The target was D,D-heptose 1,7-bisphosphate phosphatase, a bacterial enzyme. Its site was a patch of loops and short helical stretches, rich in arginines, with acidic residues and tyrosines among them.

Target sequence: MGLSFSEQRDSHTTSVVSGATNLVILDRDGVINRDSDAYIRSVAEFQPLPGSIEAIARLKRAGYRVAVATNQSGVGRGYFDSKALEAMHARLNELVSAQCQMPIDLIVYCPHRPEDHCDCRKPEPGLLLRIEAELKTSIANVPFIGDSIRDLQAARRVGARPILVRTGKGRAAETQLEQANLTSVPVFDDLAAAVADILSA

Starting antibody Fv: VH: QVQLVQSGAEVKKPGASVKVSCKAFGYTFTDYEIHWVRQAPGQGLEWVGWIEPDEGRIRYAQKFQGRVTMTRDTSISTAYMELSRLRSDDTAVYYCARLPSGKGTNGLAYWGQGTMVTVSS VL: DIQMTQSPSSVSASVGDRVTIACQASQSISNNLNWYQQRPGKAPQLLIYKASTLQSGVPSRFSGSGSGTDFTLTINSLQPEDFATYYCQQHKNDLYTFGGGTKLEIK

A model of the two together, with the target as the first chain:
């Protein structure tokens, strides 16, 4: 389709919406897939939550890039390896692509144990900063949808926009928002509800 | 330097519950898994389960699934093991133990002093 | 579940002897095996991890070998303080299982 320009310096090419980057960042466990009291160690244990794949597909069809930032200390503890993790993420992309013919744009993970004191295990901001660098876009005011206090803290540390869902550990995290000075964070029942809100803005 | 200090001995009747505590000193409590291991008098070691205190992830031995609950309070660096519906064969010393530092080292290097739990009618 | 069979259940030996203790897993555990010493009335102490690596402070007369399903703890030149019970323990797939123990009695 060709574009016809009758205006020379039309400011229309510049978005005034706070989501000008058209990016949403997601936690994995408890947001996209069912969380477990133990680790999620294989494709067989990786089970999407109801509506989560469709919610990601809705974001992609609306023109958003989607990134995932996940803590995976089971790798550092030796309870599963990066091959198992990559197989789970390949399955996730298979499911998303089946619905919208587009993959998740980037999946980053922290394999470290807490005792490694790395800069990427949330609430440290390293995973979010890596998304910013690799996608070559600002993450300021970008939604980060998580199910735990550490997700919300990581977002705040880099000026992203934290959103809490009640799936996974989210109901417990909701009770802690005041203590963590996070009472302004919007809370939704699940990823689908959070995505519906983002798309209605 | 690393020290695990457990709660005192308990005497319980069959059908009751017991909750044993393990307070950590000399390290960052949320950095390392805490394991629970028991030993009945004159018997061998039996693994009960572990808790990872940072995220609260747990794993229980199949034998104890449904009767054991492991929790922690990170504000006081303390892990807990609760065993319900006690039977006389639950009489044992219950140990907490911690993994060492270092990648790929999943041996139990640091042990609490043990807590004797006696179950008798 | 992975089951650990430890043998012998007890052994009597003299100071200076070489003693071996065997541990067999019901399926391959690679090198995910630890050895512990427990003296009477004390908590266990880690001797060896990853099948063959000595824990810090453990005397060099202790050694571990094996991989897969068959593992051995060896004590060269037995000392009086080695009177204890020895346990193997596997940790494949975040589950931990102890062997039944071997009581070492010094003659």
């Amino acid at each position: 389709m060709g574009l016809s320009f009758s205006e020379q310096r039309d400011s229309h090419t510049t978005s005034v919406v706070s989501g000008a980057t058209n990016l949403v960042i997601l936690d994995r466990d408890g947001v996209i897939n069912r969380d477990s009291d133990a680790y999620i160690r294989s494709v067989a244990e990786f089970q999407p939550l109801p509506g989560s794949i469709e919610a990601i597909a809705r974001l992609k069809r609306a023109g958003y890039r989607v990134a995932v930032a996940t803590n995976q200390s089971g790798v550092g503890r030796g309870y599963f390896d990066s091959k198992a993790l990559e197989a789970m993420h390949a399955r996730l992309n298979e499911l998303v692509s089946a619905q919208c013919q587009m993959p998740i744009d980037l999946i980053v993970y922290c394999p470290h144990r807490p005792e490694d004191h790395c800069d990427c295990r949330k609430p440290e901001p390293g995973l979010l900063l890596r998304i910013e660098a690799e996608l070559k876009t600002s993450i300021a005011n970008v939604p980060f949808i998580g199910d735990s206090i550490r997700d919300l803290q990581a977002a705040r540390r880099v000026g992203a926009r934290p959103i809490l869902v009640r799936t996974g550990k989210g109901r417990a995290a909701e009770t802690q928002l005041e203590q963590a000075n996070l009472t302004s964070v919007p809370v939704f029942d699940d990823l689908a509800a959070a995505v519906a809100d983002i798309l209605s803005a | 330097q690393v020290q695990l200090v457990q709660s005192g001995a308990e005497v319980k009747k069959p059908g009751a519950s017991v909750k044993v505590s393990c307070k950590a000193f000399g390290y960052t409590f949320t950095d390392y898994e805490i394991h629970w291991v028991r030993q009945a008098p004159g018997q061998g070691l039996e693994w009960v389960g572990w808790i990872e205190p940072d995220e609260g992830r747990i794993r229980y031995a199949q034998k104890f699934q449904g009767r054991v609950t492991m929790t922690r309070d990170t504000s006081i660096s303390t892990a807990y093991m609760e065993l319900s519906r006690l039977r006389s064969d639950d009489t044992a010393v219950y140990y907490c133990a911690r993994l060492p530092s270092g990648k790929g080292t999943n041996g139990l290097a640091y042990w609490g002093q043990g807590t004797m739990v006696t179950v008798s009618s | 579940d992975i089951q650990m069979t430890q043998s012998p259940s007890s052994v009597s030996a003299s100071v200076g002897d070489r003693v071996t203790i065997a541990c067999q897993a019901s399926q391959s555990i690679s090198n995910n095996l630890n050895w512990y010493q427990q003296r009477p009335g004390k908590a266990p102490q880690l001797l060896i991890y990853k099948a063959s690596t000595l824990q810090s402070g453990v005397p060099s007369r202790f050694s571990g070998s094996g991989s897969g399903t068959d593992f051995t703890l060896t004590i060269n030149s037995l000392q009086p303080e080695d009177f204890a019970t020895y346990y193997c323990q596997q940790h494949k797939n975040d589950l931990y299982t102890f062997g039944g123990g071997t009581k070492l009695e010094i003659k």

Binder residues are labelled heavy or light, and all others belong to the target. Numbering is sequential along each chain. Every structure and binding outcome here was predicted by computer, and none was measured. Each step modified the parent, meaning the best design so far.

## Step 1: heavy Y32H and R57I

Heavy Y32 rested against E115. Heavy R57 formed a salt bridge with D35, hydrogen-bonded to the S36 and A38 backbone, and lay along D37 to Y39, near the like-charged K169. When both substitutions were introduced, the predicted complex was about as tight as before, and the parent stayed.

Heavy H32 still met E115, while heavy I57 kept only packing against A38 and Y39. Relief from K169 repulsion may have offset the lost polar bonds.

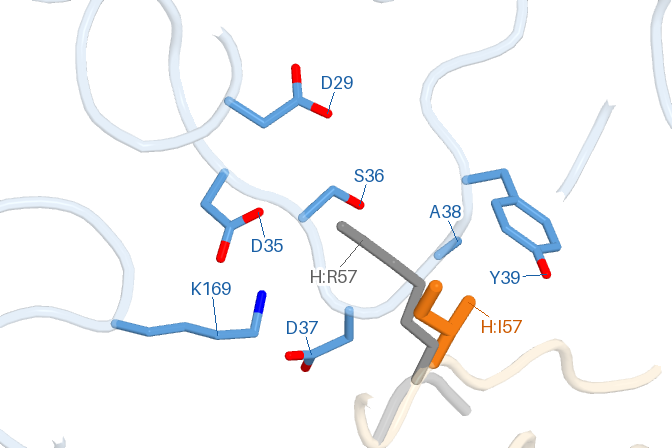
Heavy R57I beside target D35 to Y39 and K169, with the old side chain gray, the new one orange and target residues blue. These views use one predicted model apiece and draw its polar contacts as dashes; some don't hold up in repeat predictions, and the text doesn't count them.

## Step 2: heavy D31E and D54S

Heavy D31 touched E115 and hydrogen-bonded to H117, while heavy D54 touched P114 and formed salt bridges with R121 and R150. After these substitutions, the binder was expected to bind much as before, and neither was kept.

Heavy S54 only grazed the arginines, but heavy E31 held its hydrogen bond and added packing against P114 and H117. A gain may have cancelled a loss.

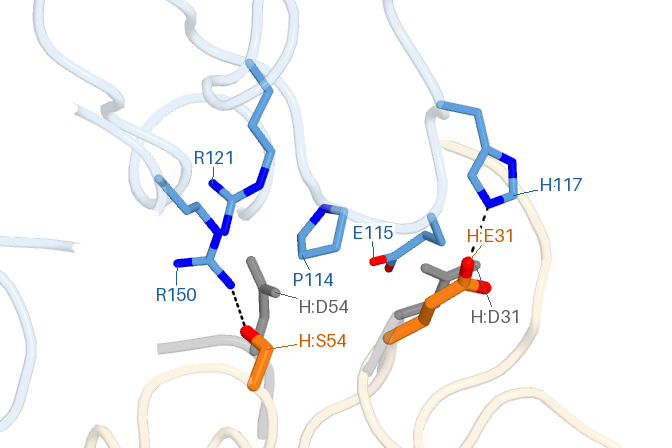
Heavy D31E and D54S with target P114, E115, H117, R121 and R150.

## Step 3: heavy E33L and R57Y

Heavy E33 paired with R77 and hydrogen-bonded to Y79, and heavy R57 held the D35 loop. For this variant, predicted affinity fell relative to the parent.

The model could not place the binder reliably, leaving its contacts unknown. Leucine cannot reproduce glutamate's polar bonds, a plausible cost, although the tyrosine may also have contributed.

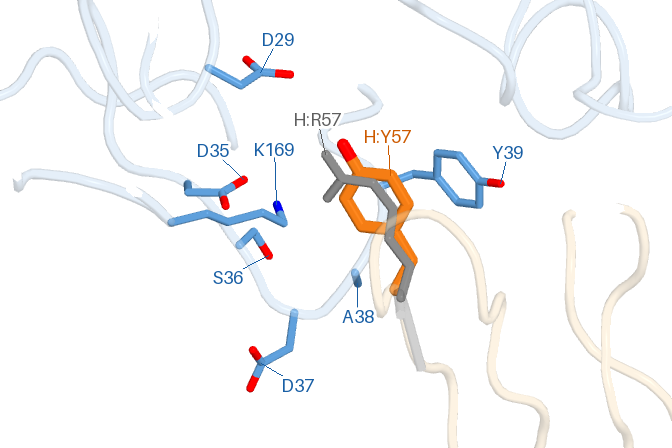
Heavy R57Y with target D35 to Y39 and K169.

## Step 4: heavy I58F

Heavy I58, in CDR-H2, lay against D37 and shared a backbone hydrogen bond with it. With phenylalanine introduced, the computed verdict was improvement, and the variant became the parent.

Heavy F58 kept both interactions, and heavy W50 and R59 gained contact with A38. The larger ring may have helped seat its neighbours against this target loop.

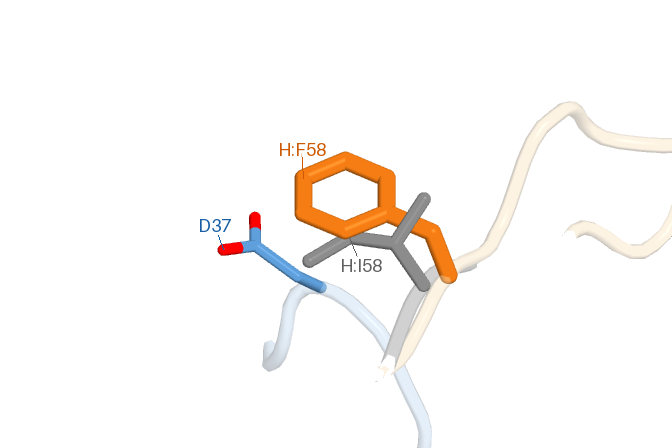
Heavy I58F with target D37.

## Step 5: heavy Y32P

This step put proline in CDR-H1, where heavy Y32 leaned on E115. The prediction was greatly reduced binding.

Heavy P32 made no lasting contact, the binder shifted, and heavy D54 lost its P114 packing and its backbone hydrogen bond to R150. Since histidine had been tolerated in step 1, proline's backbone constraint was a likelier cause than the absence of tyrosine itself.

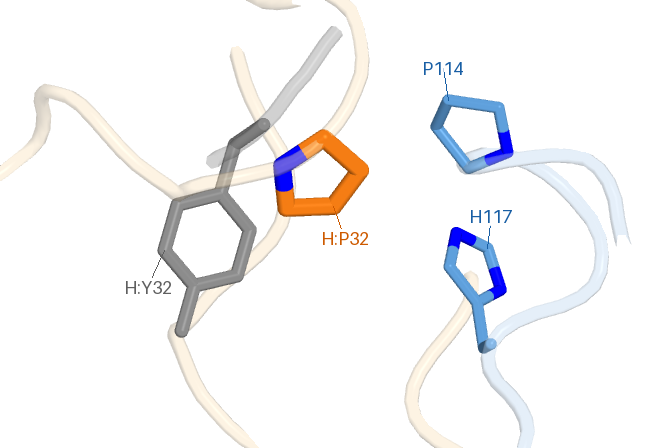
Heavy Y32P near target P114 and H117, with the old binder laid onto the new pose.

## Step 6: heavy E55I and light Y96D

Heavy E55 formed a salt bridge with R121, and light Y96 both touched and hydrogen-bonded to Y79. When the two were replaced, the modelled complex was far weaker.

No dependable arrangement emerged. Removing an acid beside R121 and a ring beside Y79 could each have been costly, but their effects were not separated.

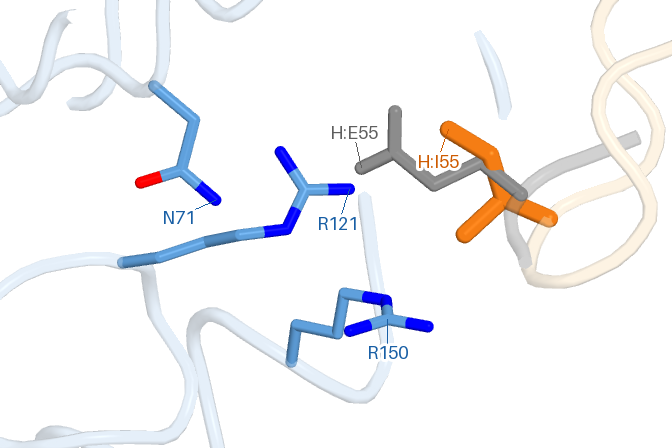
Heavy E55I near target N71, R121 and R150, with the variant laid onto the parent's pose.

## Step 7: heavy P100L and light N93F

Heavy P100, in CDR-H3, had no stable target contact. Light N93, in CDR-L3, hydrogen-bonded to R41 through its backbone. After these substitutions, the binder was predicted to bind more tightly, and both were carried forward.

Light F93 kept the backbone bond and added packing against R41, a partner that suits aromatic rings. Heavy L100 remained out of steady contact but might have altered its loop's shape, so neither could take sole credit.

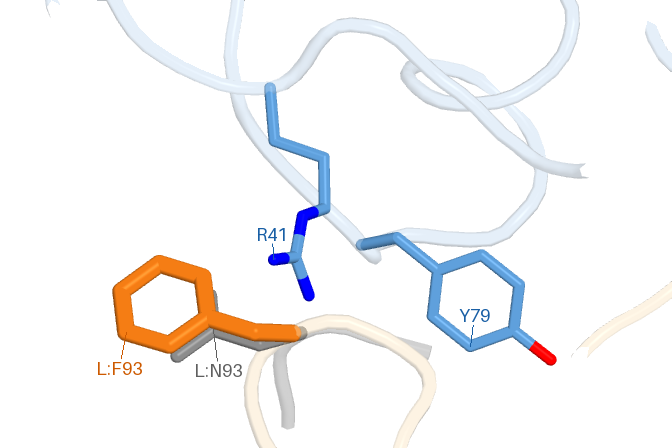
Light N93F with target R41 and Y79.

## Step 8: heavy L99V

Heavy L99, in CDR-H3, only brushed R77. For the valine variant, computed affinity stayed about level, and the parent was retained.

The shorter side chain made no persistent target contact, suggesting that leucine's glancing touch had contributed little.

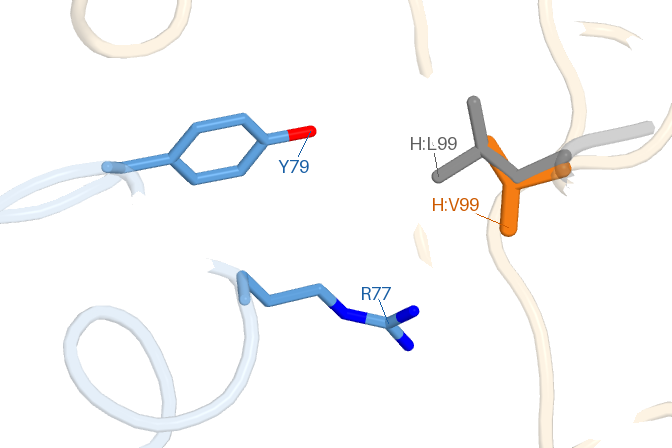
Heavy L99V with target R77 and Y79.

## Step 9: heavy D54E and G102Y

Heavy D54 bridged R121 and R150, and the backbone of heavy G102 hydrogen-bonded to R113. With both replaced, the predicted verdict was severe impairment.

Heavy E54 kept the salt bridges but lost the backbone bond to R150. Heavy Y102 merely skimmed R113, and heavy D31 lost a backbone bond to R77 present in the parent. Either larger side chain may have disturbed the close backbone fit, even with charge preserved.

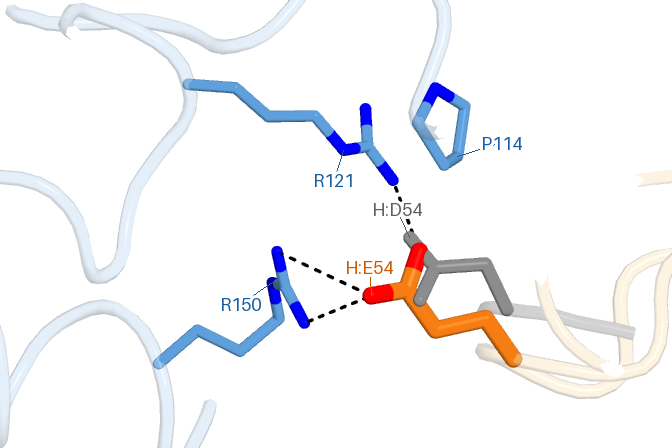
Heavy D54E with target P114, R121 and R150.

## Step 10: heavy D31G

This step removed the side chain of heavy D31, a residue that touched E115 and hydrogen-bonded to H117 and, through its backbone, R77. The prediction was reduced binding.

Heavy G31 lost those bonds and scarcely reached P114 and E115. Together with the glutamate tolerated in step 2, this suggested a need for a side chain able to reach H117.

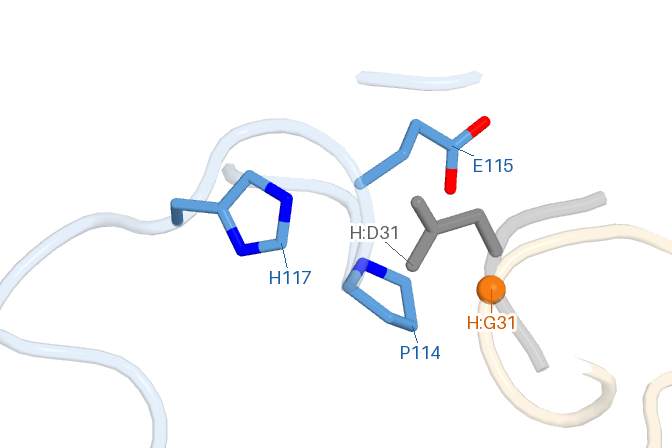
Heavy D31G with target P114, E115 and H117.

## Step 11: heavy L99V and T105V

In CDR-H3, heavy L99 grazed R77 and heavy T105 had no regular target partner. When both became valine, the predicted complex was tighter, and this variant became the parent.

Neither valine made substantial contact, but heavy G104 gained a backbone-to-backbone hydrogen bond with G76, while heavy D31 lost its bond to R77. Because heavy L99V alone had been neutral, the gain pointed to heavy T105V, alone or in concert with it, perhaps through reshaping the loop.

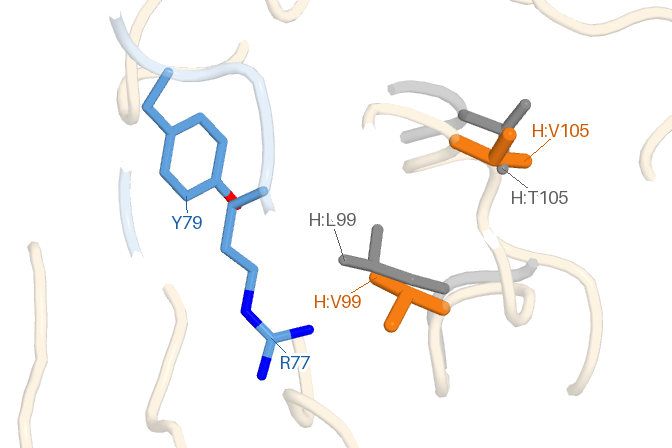
Heavy L99V and T105V with target R77 and Y79.

## Step 12: light F93M and D94E

Light F93 lay against R41, while light D94 formed a salt bridge with it and touched Y79. After these substitutions, the binder was expected to bind far more loosely.

The new residues kept those contacts. Light M93 added a backbone hydrogen bond to R41, and light E94 bonded to the Y39 backbone. Heavy G104 lost its bond with G76, but the local contacts did not explain so large a drop.

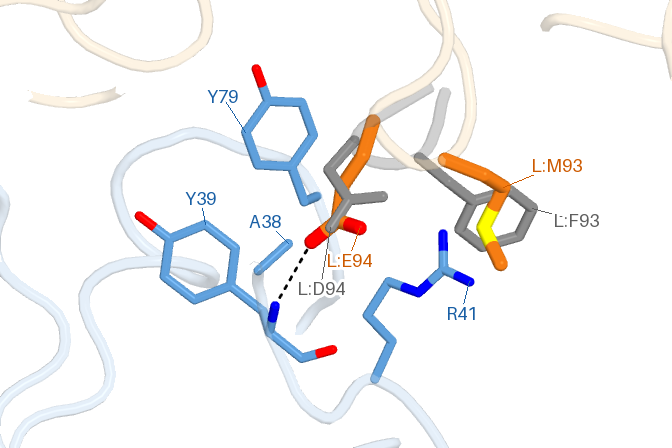
Light F93M and D94E with target A38, Y39, R41 and Y79.

## Step 13: heavy E33L and light L95P

Heavy E33 engaged R77 and Y79, whereas light L95 hardly met R41. For this variant, predicted affinity fell steeply relative to the parent.

The binder's placement was too uncertain to read contacts. Heavy E33L had also featured in step 3, which implicated the lost glutamate, although proline could have distorted CDR-L3 as well.

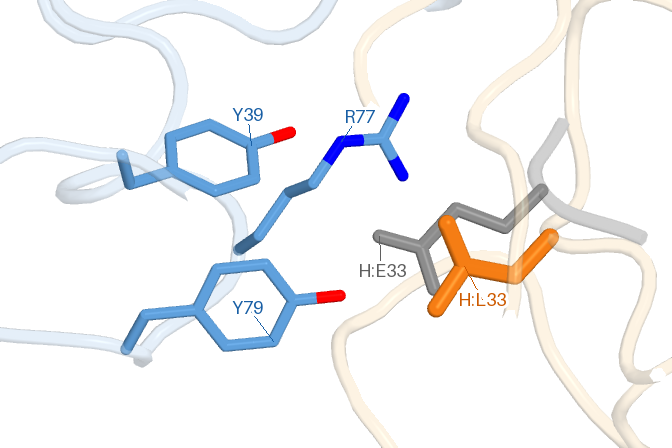
Heavy E33L with target Y39, R77 and Y79.

## Step 14: heavy F58T and K103P

Heavy F58 rested on D37, and heavy K103 on G76. With both substitutions introduced, the computed verdict was impairment.

Heavy T58 kept the backbone bond to D37 but lost the packing. Heavy P103 left G76 and only brushed R113, and the bond between heavy G104 and G76 disappeared. Reduced bulk in CDR-H2, a constrained CDR-H3, or both may have been responsible.

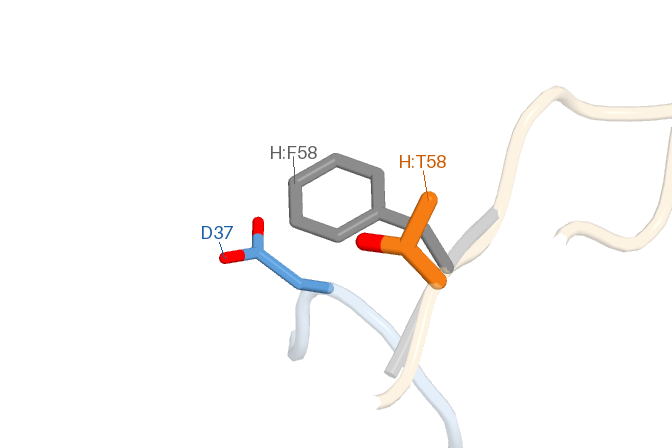
Heavy F58T with target D37.

## The resulting design

The best design came from step 11 and carried heavy I58F, L99V, P100L and T105V with light N93F. It was predicted to bind far better than the starting antibody, with a confidently modelled interface.

Final sequence: VH: QVQLVQSGAEVKKPGASVKVSCKAFGYTFTDYEIHWVRQAPGQGLEWVGWIEPDEGRFRYAQKFQGRVTMTRDTSISTAYMELSRLRSDDTAVYYCARVLSGKGVNGLAYWGQGTMVTVSS VL: DIQMTQSPSSVSASVGDRVTIACQASQSISNNLNWYQQRPGKAPQLLIYKASTLQSGVPSRFSGSGSGTDFTLTINSLQPEDFATYYCQQHKFDLYTFGGGTKLEIK

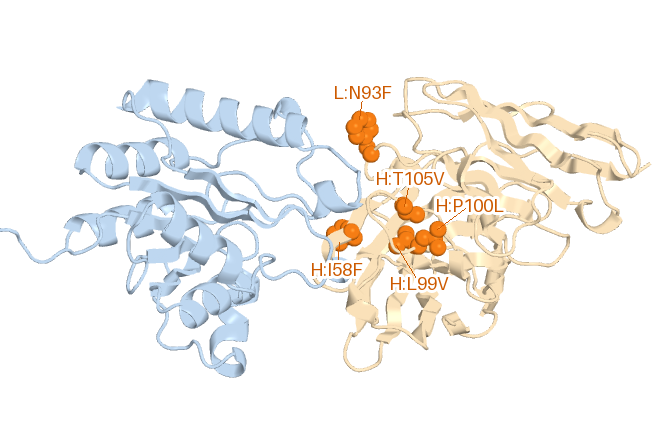
The whole final complex, with the target pale blue, the binder pale orange and side chains that differ from the start as orange spheres.

## What the predictions favored

The predictions favored acids facing the target's arginines: heavy E33 at R77, heavy D54 and E55 around R121 and R150, and light D94 at R41. They also favored an acid at heavy 31 reaching H117, and light Y96 against Y79. Much of this evidence came from paired substitutions, and not every salt bridge was essential, since pairs containing heavy D54S or R57I were tolerated.

Predicted gains came around that polar core, in designs with phenylalanine at heavy 58 beside D37 and at light 93 beside R41, and with aliphatic residues at heavy 100 and 105. CDR-H3 bonded largely through its backbone, with heavy G102 meeting R113 and heavy G104 meeting G76, so its shape probably mattered.

The models argued against new prolines in the contacting loops, glycine at heavy 31 and leucine at heavy 33. Bulk at heavy 102 and longer acids at heavy 54 or light 94 also warranted caution, as each appeared in a pair with far weaker predicted binding despite intact salt bridges.